A histidine in a surface loop, beside an exposed helix, is the landmark of this site on the PINc domain of human exosome complex exonuclease RRP44.

Target sequence: HYLLPDTNVLLHQIDVLEDPAIRNVIVLQTVLQEVRNRSAPVYKRIRDVTNNQEKHFYTFTNEHHRETYVEQEQGENANDRNDRAIRVAAKWYNEHLKKMSADNQLQVIFITNDRRNKE

The starting design is a 91-residue minibinder that meets the site with two helices: MTRREAKREFRKAYRKMDRKNRRALAKDKRKRNKLRRKFEAAYRAGELIEDVERRKQRKFRKIEREYDRVFDPIYGRYERAQRRIRRRLGQ

A model of the two together, with the target as the first chain:
């Protein structure tokens, strides 16, 4: 399985993701940029973990891939656009991995600490 | 140094780093937005999708490296300040 944390998981639970038992993490570009804007310390820790080849932390450049890029829609603020971009990228990546797997055993688990305002 | 004094010094060091990093982030954002508009125009002009995406990846990676080059000394100074405060607190 691959883990795909959202921004709040990285900001608040980076220590869990740094645990040696946690591997195969995909950080979306959209999420990484939000973390950069909100916490320099967490950004630095993500860079350090990504450079540790034993962890298998990867970044996916969803903002630069046509199949996962989303444009901001009318009436949508930047945060809502980013949330949608994350959902689109997670869905695409999960479907892409399943098509590459002969037995469909590869799955992406989207990890969210849902702190959404009223929906 | 008391714990209360150390907390104030840690916050001061963080705010100094954060102000400098916010300026670097603003510059990075302007570069990315300008480049994004350029690539949106390339797509509308009908350039091959694979060629546009390859150029986009290369250019955005360059911008990312430029930001990291500015970020590293700013954050390194912050890390050194943290170490100094911890030493004064009595370790």
């Amino acid at each position: 399985h691959y883990l795909l944390p959202d921004t709040n998981v990285l900001l608040h639970q980076i220590d869990v993701l740094e645990d040696p038992a946690i591997r195969n993490v995909i950080v979306l570009q959209t999420v990484l940029q939000e973390v950069r804007n909100r916490s320099a310390p967490v950004y630095k820790r993500i860079r350090d973990v990504t450079n540790n080849q034993e962890k298998h932390f990867y970044t996916f450049t969803n903002e630069h891939h046509r199949e996962t890029y989303v444009e901001q829609e009318q009436g949508e603020n930047a945060n809502d656009r980013n949330d949608r971009a994350i959902r689109v990228a997670a869905k695409w990546y999960n479907e892409h991995l399943k098509k590459m797997s002969a037995d469909n055993q590869l799955q992406v688990i989207f990890i969210t600490n849902d702190r959404r305002n009223k929906e | 140094m008391t714990r209360r004094e150390a907390k104030r010094e840690f916050r001061k060091a963080y705010r100094k780093m954060d102000r400098k990093n916010r300026r670097a982030l603003a510059k990075d954002k302007r570069k990315r937005n300008k480049l994004r508009r350029k690539f949106e125009a390339a797509y509308r002009a009908g350039e091959l999708i694979e060629d546009v995406e390859r150029r986009k990846q290369r250019k955005f990676r360059k911008i990312e490296r430029e930001y990291d080059r500015v970020f590293d000394p700013i954050y390194g100074r912050y890390e050194r300040a943290q170490r100094r405060i911890r030493r004064r607190l009595g370790q």

Nothing here is measured in a laboratory: structures and outcomes alike are computed. Each trial mutates the best design so far, called the reference, and is compared with it. Mutations are always in the binder, and target residues are marked as such.

Q: F60, in the binder's second helix, rests against that histidine, target H64. What does F60Y do?

A: It is predicted to be tolerated, and the starting design remains the reference. Y60 keeps the histidine contact, while binder E53 loses a hydrogen bond to the backbone of target R66. The added hydroxyl appears to offer little here.

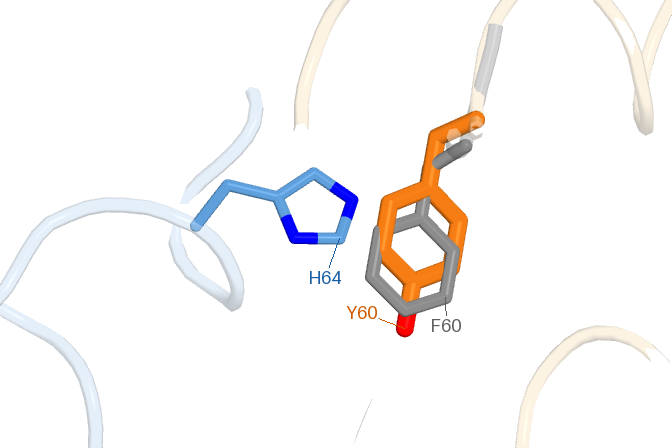
F60Y beside target H64, with the old side chain gray, the new one orange and target residues blue. Each close-up shows one of several predicted models, with close polar atoms joined by dashes; the text follows the consensus of the predictions, so the two can differ.

Q: Binder Y43 grazes target R66, Q57 hydrogen-bonds to target T61 and touches target H64, and Y67 lies against target R36 and Y43. How does Y43Q+Q57R+Y67N fare?

A: Computed binding goes down sharply, and the mutations are dropped. The binder cannot be placed reliably, so its new contacts are unknown. Removing two aromatic rings may cost too much packing, but no single mutation can be blamed.

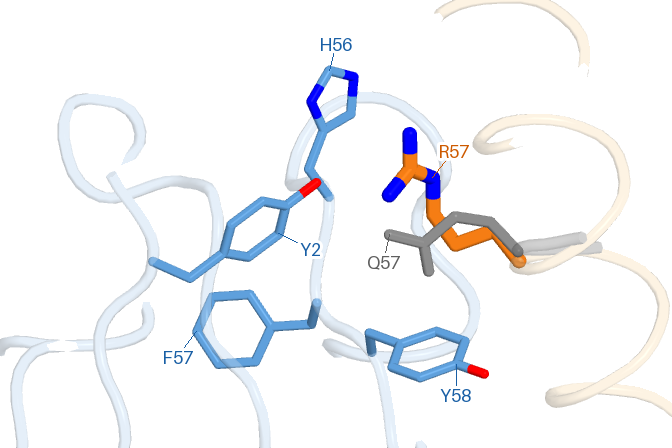
Q57R, with the reference superimposed and target Y2, H56, F57 and Y58 drawn.

Q: E40 hydrogen-bonds to target Y69, D72 forms a salt bridge with target R47, and Y75 covers target A40, P41 and K44. What follows from E40F+D72E+Y75Q?

A: The variant is predicted to bind far worse, so the reference stands. Again no trustworthy arrangement emerges. Polar glutamine may suit the alanine and proline surface poorly, though its effect is not isolated.

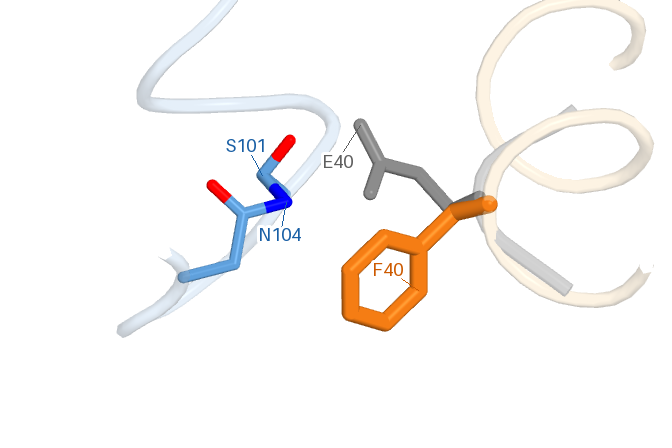
E40F, with the reference superimposed and target S101 and N104 drawn.

Q: I49 brushes target R66, F60 meets target H64, and D68 bonds to target Y43 and R47. What about I49Y+F60N+D68Q?

A: Computed binding holds level, leaving the reference unchanged. Y49 hydrogen-bonds to the backbone of target R66, and N60 to target H64. Q68 only leans on target R47, but binder E64 picks up target R36 and Y43. With hydrogen bonds from binder E40 and E53 also gone, gains and losses plausibly cancel.

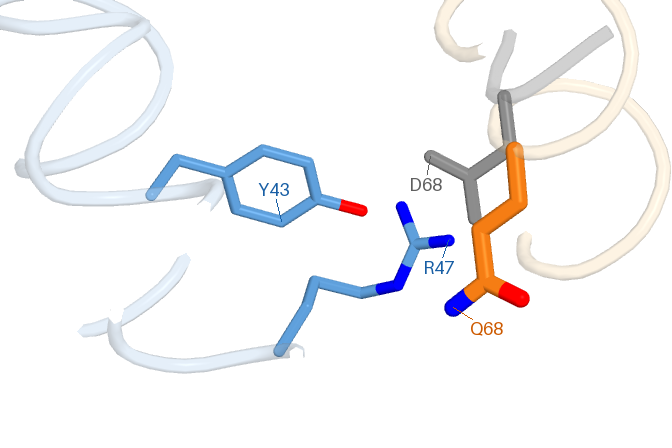
D68Q with target Y43 and R47.

Q: Binder Y43, in the first helix, only just reaches target R66. What happens with Y43W?

A: Computed binding goes up, and this variant becomes the reference. W43 lies against target R66 and Y69, suggesting that the larger indole spans a stretch of loop that tyrosine cannot. Elsewhere, binder R44 pairs with target E71, R32 meets target Q33, and F60 reaches target Q29.

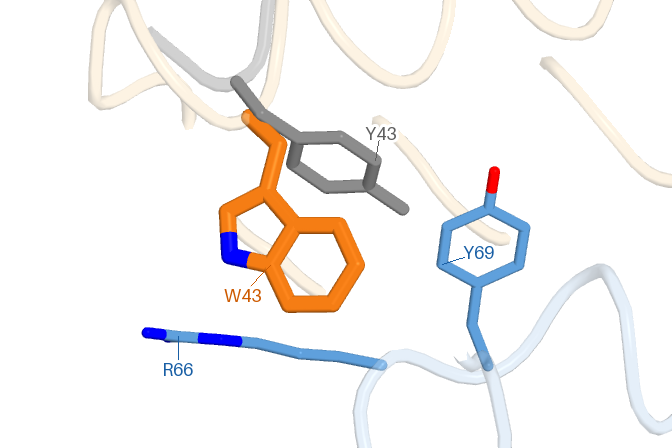
Y43W with target R66 and Y69.

Q: In the second helix, Y67 rests on target R36 and Y43, while D72 pairs with target R47. How does Y67W+D72Q compare?

A: The pair is predicted to be tolerated but is not kept. W67 still touches target R36 and hydrogen-bonds to target Y43, whereas Q72 has no lasting partner. The lost salt bridge may be dispensable, or offset by new hydrogen bonds such as binder K29 to target N37.

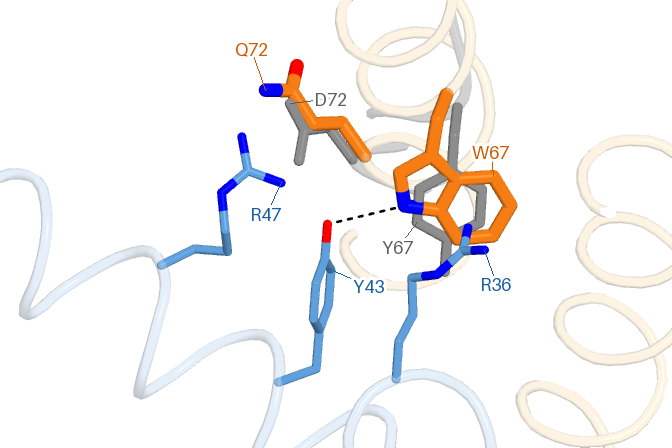
Y67W+D72Q with target R36, Y43 and R47.

Q: E40, in the first helix, touches and hydrogen-bonds to target Y69 but sits near the like charge of target E71. What does E40V do?

A: It is computed to be neutral, and the reference stays. Valine keeps the packing against target Y69, and binder R36 gains a salt bridge to target E63. Relief from repulsion may balance the missing hydrogen bond.

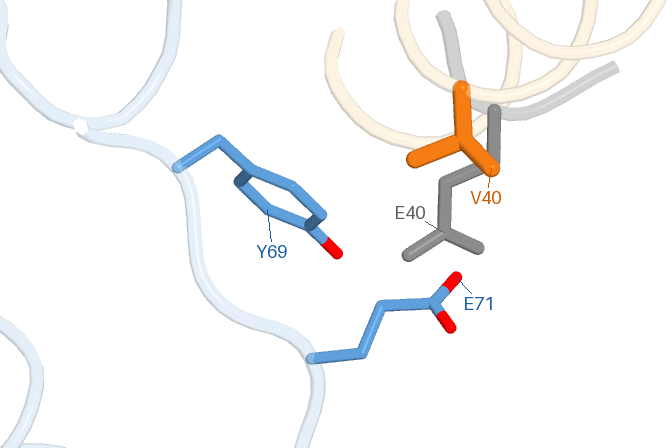
E40V with target Y69 and E71.

Q: W43 covers target R66 and Y69, D68 bonds to target Y43 and R47, and Y75 covers target A40, P41 and K44. What comes of W43Q+D68E+Y75Q?

A: This set is predicted to be severely damaging and is discarded. Q43 hydrogen-bonds to the backbone of target R66 but leaves target Y69, E68 touches target R47 without a salt bridge, and Q75 scarcely reaches target A40. Binder Y14 and M17 also leave the target helix. Lost packing at both ends of the site is the likely cause.

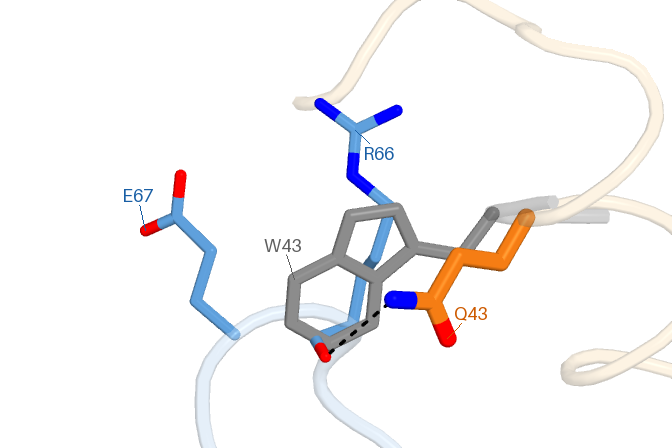
W43Q, with the reference superimposed and target R66 and E67 drawn.

Q: F39, in the first helix, skims target E63 and H64, and F60 contacts target Q29 and H64. How does F39M+F60Y fare?

A: The variant is predicted to bind better, and both mutations carry forward. M39 settles against target H64 and Y69, Y60 adds target T61, and binder L35 and Q57 gain contacts with target H64. Flexible methionine may fit the loop better than a rigid ring. F60Y alone is neutral in the starting design, but the background now differs, so the credit belongs to the pair.

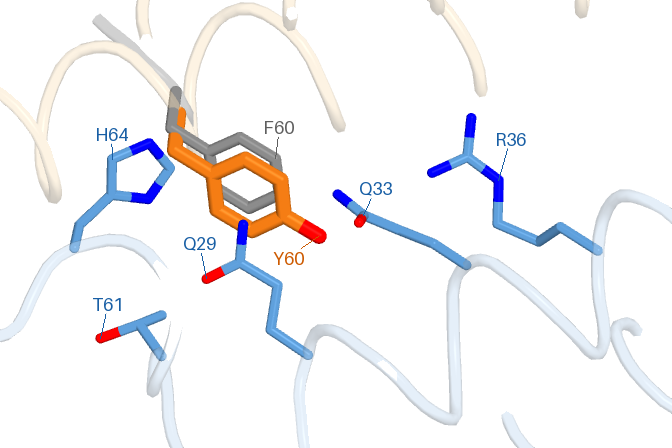
F60Y with target Q29, Q33, R36, T61 and H64.

Q: Binder R36 leans on target Y69, R44 has no regular partner, and Q57 touches target H64 and hydrogen-bonds to its backbone. What about R36K+R44H+Q57L?

A: Computed binding hardly moves, and the reference holds. K36 forms a salt bridge with target E63 but approaches the positive target R81. H44 hydrogen-bonds to target E71, and L57 lies against target T61 and H64. Nonpolar contact may substitute for the glutamine's hydrogen bond.

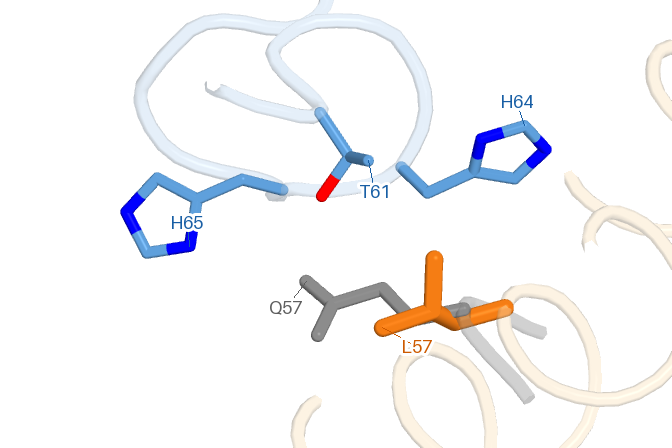
Q57L with target T61, H64 and H65.

Q: Starting again with binder R36 on target Y69 and R44 unpartnered, what does R36K+R44H do alone?

A: This too is predicted to be tolerated, without displacing the reference. The same links to target E63 and E71 form, with target R81 again close enough that repulsion may offset them. Comparing the two trials suggests that Q57L itself matters little.

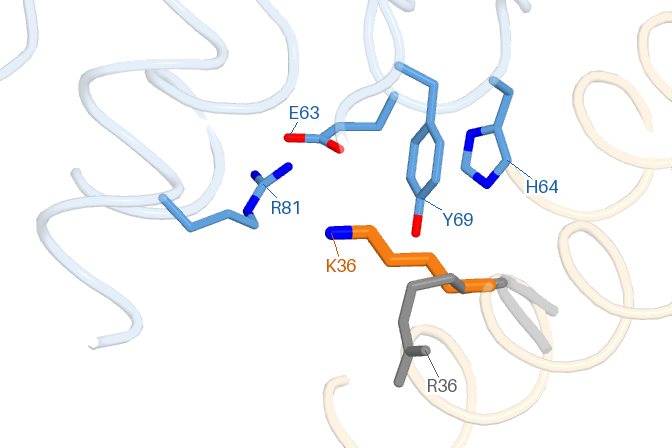
R36K with target E63, H64, Y69 and R81.

Q: Y75, late in the second helix, covers target A40, P41 and K44. What is the effect of Y75L?

A: The variant is predicted to bind about as well, and tyrosine stays. Leucine retains target A40 and K44, while binder F71 extends to target R47. This patch seems to need hydrophobic bulk more than an aromatic ring as such.

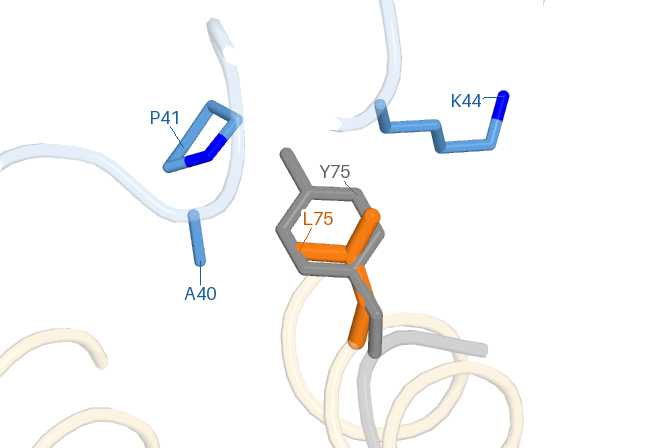
Y75L with target A40, P41 and K44.

Q: E53, early in the second helix, touches target H65 and hydrogen-bonds to the backbone of target R66. What does E53Q do?

A: Computed binding is essentially unchanged, as is the reference. Q53 makes the same contacts, probably because a backbone hydrogen bond does not require a charged partner.

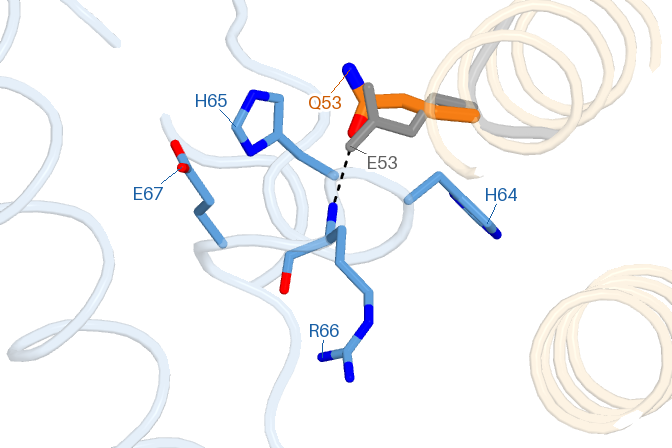
E53Q with target H64, H65, R66 and E67.

Q: E53 engages target H65 and R66, Q57 holds target H64, and Y75 covers target A40, P41 and K44. How does E53S+Q57Y+Y75W compare?

A: The combination is computed to be unfavorable and is left behind. Short S53 only brushes target H64. Y57 meets target T61 and H64 without the backbone hydrogen bond, and binder L35 and M39 leave that histidine. W75 keeps the old contacts, so a looser hold on the loop is the likelier explanation.

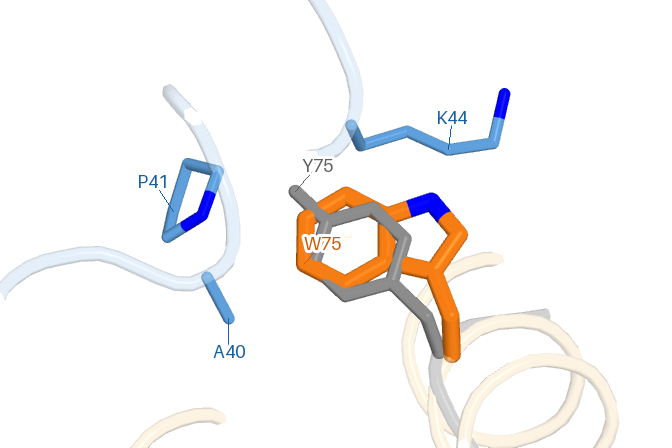
Y75W with target A40, P41 and K44.

Q: R32 hydrogen-bonds to target Q33, W43 covers target R66 and Y69, and Y60 touches target Q29, T61 and H64. What follows from R32Y+W43Y+Y60F?

A: Computed binding goes down, so the reference is retained. Y32 makes only glancing contacts, binder Y43 hardly reaches target R66, and F60 loses target H64. Thinner packing around the loop probably contributes, consistent with the earlier result for Y43W alone.

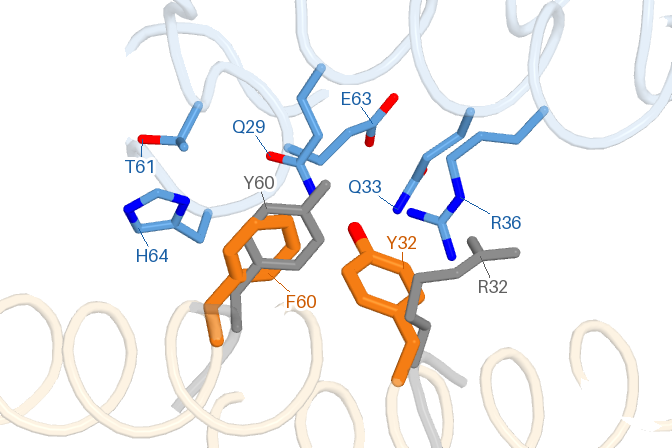
R32Y+Y60F with target Q29, Q33, R36, T61, E63 and H64.

Q: M39 rests on target H64 and Y69, E53 engages target H65 and R66, and Y75 covers target A40, P41 and K44. What about M39N+E53D+Y75F?

A: The set is predicted to be slightly advantageous and becomes the reference. N39 hydrogen-bonds to target H64, D53 keeps the backbone bond while adding packing against target R66, and F75 covers the same patch as tyrosine. Binder W43 also reaches target H65, and E64 pairs with target R36. Shorter polar side chains may fit the loop more closely, though no mutation is isolated.

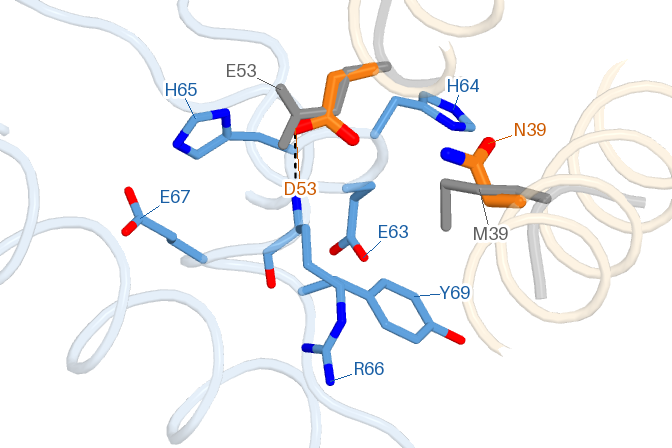
M39N+E53D with target E63, H64, H65, R66, E67 and Y69.

Q: W43 now spans target H64, H65, R66 and Y69, Y60 touches target Q29, T61 and H64, and F75 covers target A40, P41 and K44. How does W43Y+Y60F+F75Y fare?

A: It is predicted to bind worse and is not adopted. F60 and Y75 keep their predecessors' partners, but binder Y43 retains only target R66, and N39 lets go of target H64. The smaller ring at position 43 is the leading suspect.

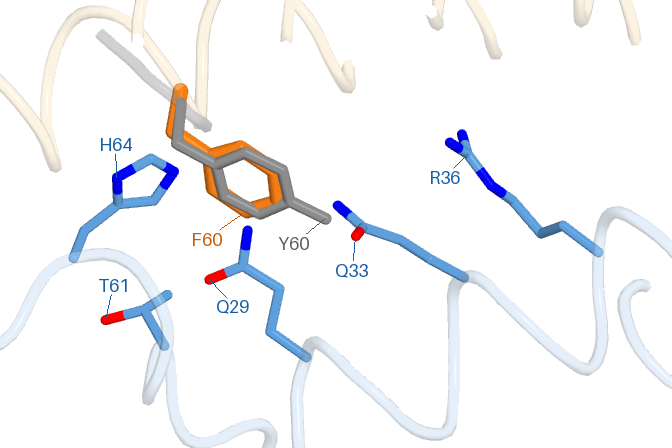
Y60F with target Q29, Q33, R36, T61 and H64.

Q: Binder R36, in the first helix, leans on target Y69. What happens with R36W?

A: Computed binding stays about level, and arginine remains. W36 hydrogen-bonds to target E63 and spreads over target E63, H64, Y69 and R81, while binder R22 and E40 lose hydrogen bonds. The contacts do not clearly explain why such broad packing brings no gain.

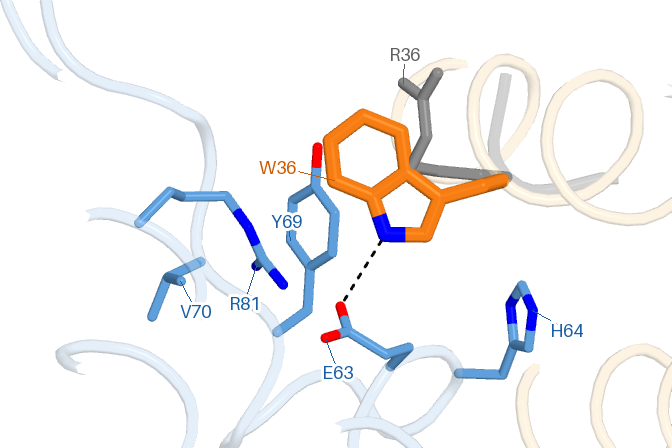
R36W with target E63, H64, Y69, V70 and R81.

Q: R22 hydrogen-bonds to the backbone of target N37, D53 engages target H65 and R66, and D68 bonds to target Y43 and R47. What does R22Q+D53E+D68Y do?

A: The set is predicted to be damaging, and the reference stands. Q22 and E53 preserve the backbone bonds, but Y68 merely rests against target Y43 and R47. Binder N39 and Q57 also lose contacts with target H64. Either the missing polar pairing or the looser loop could be responsible.

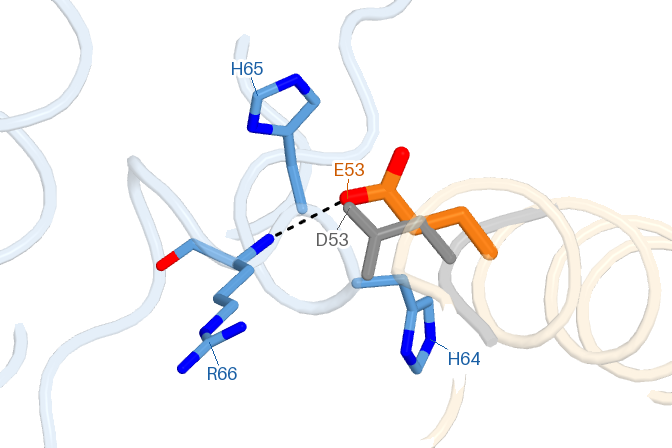
D53E with target H64, H65 and R66.

The best design overall carries F39N+Y43W+E53D+F60Y+Y75F relative to the start and is predicted to bind far better than it.

Final sequence: MTRREAKREFRKAYRKMDRKNRRALAKDKRKRNKLRRKNEAAWRAGELIEDVDRRKQRKYRKIEREYDRVFDPIFGRYERAQRRIRRRLGQ

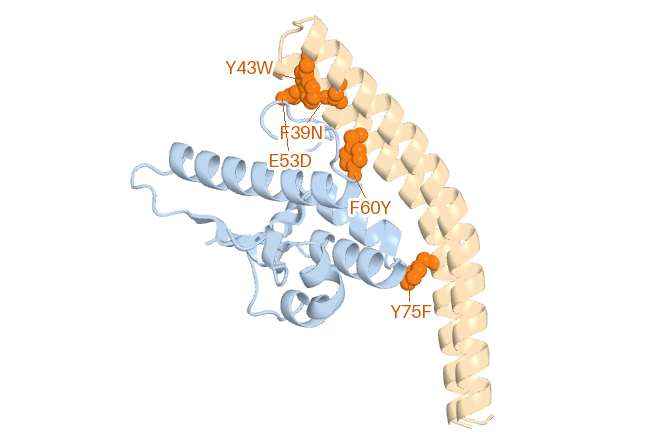
The whole final complex, with the target pale blue, the binder pale orange and side chains that differ from the start as orange spheres.

The predictions favor a binder that holds both the target's histidine loop and its neighboring helix. At the loop, the clearest preference is tryptophan at binder position 43, lying across target H64, H65, R66 and Y69. Asparagine or methionine at 39 and tyrosine at 60 flank target H64 in the best variants, although their support comes from combined mutations. Position 53 suits a side chain that hydrogen-bonds to the backbone of target R66, charged or not.

Along the target helix, the predictions favor a hydrophobic residue at binder position 75, with phenylalanine, tyrosine and leucine all serving near target A40 and K44. Binder Y67 and F71 continue that packing over target Y43. Acidic residues complement the helix's arginines: binder D28 and E64 meet target R36, and D68 and D72 meet target R47. Binder positions 36, 40 and 44 accept the varied chemistry of the neutral trials, but extra contacts there bring no clear computed gain.

The predictions argue against shrinking W43. With less certainty, since these changes appear only in combination, they also disfavor glutamine at 75, removing the aromatic ring at 67, and giving up the loop's backbone hydrogen bonds at 53 and 57 together.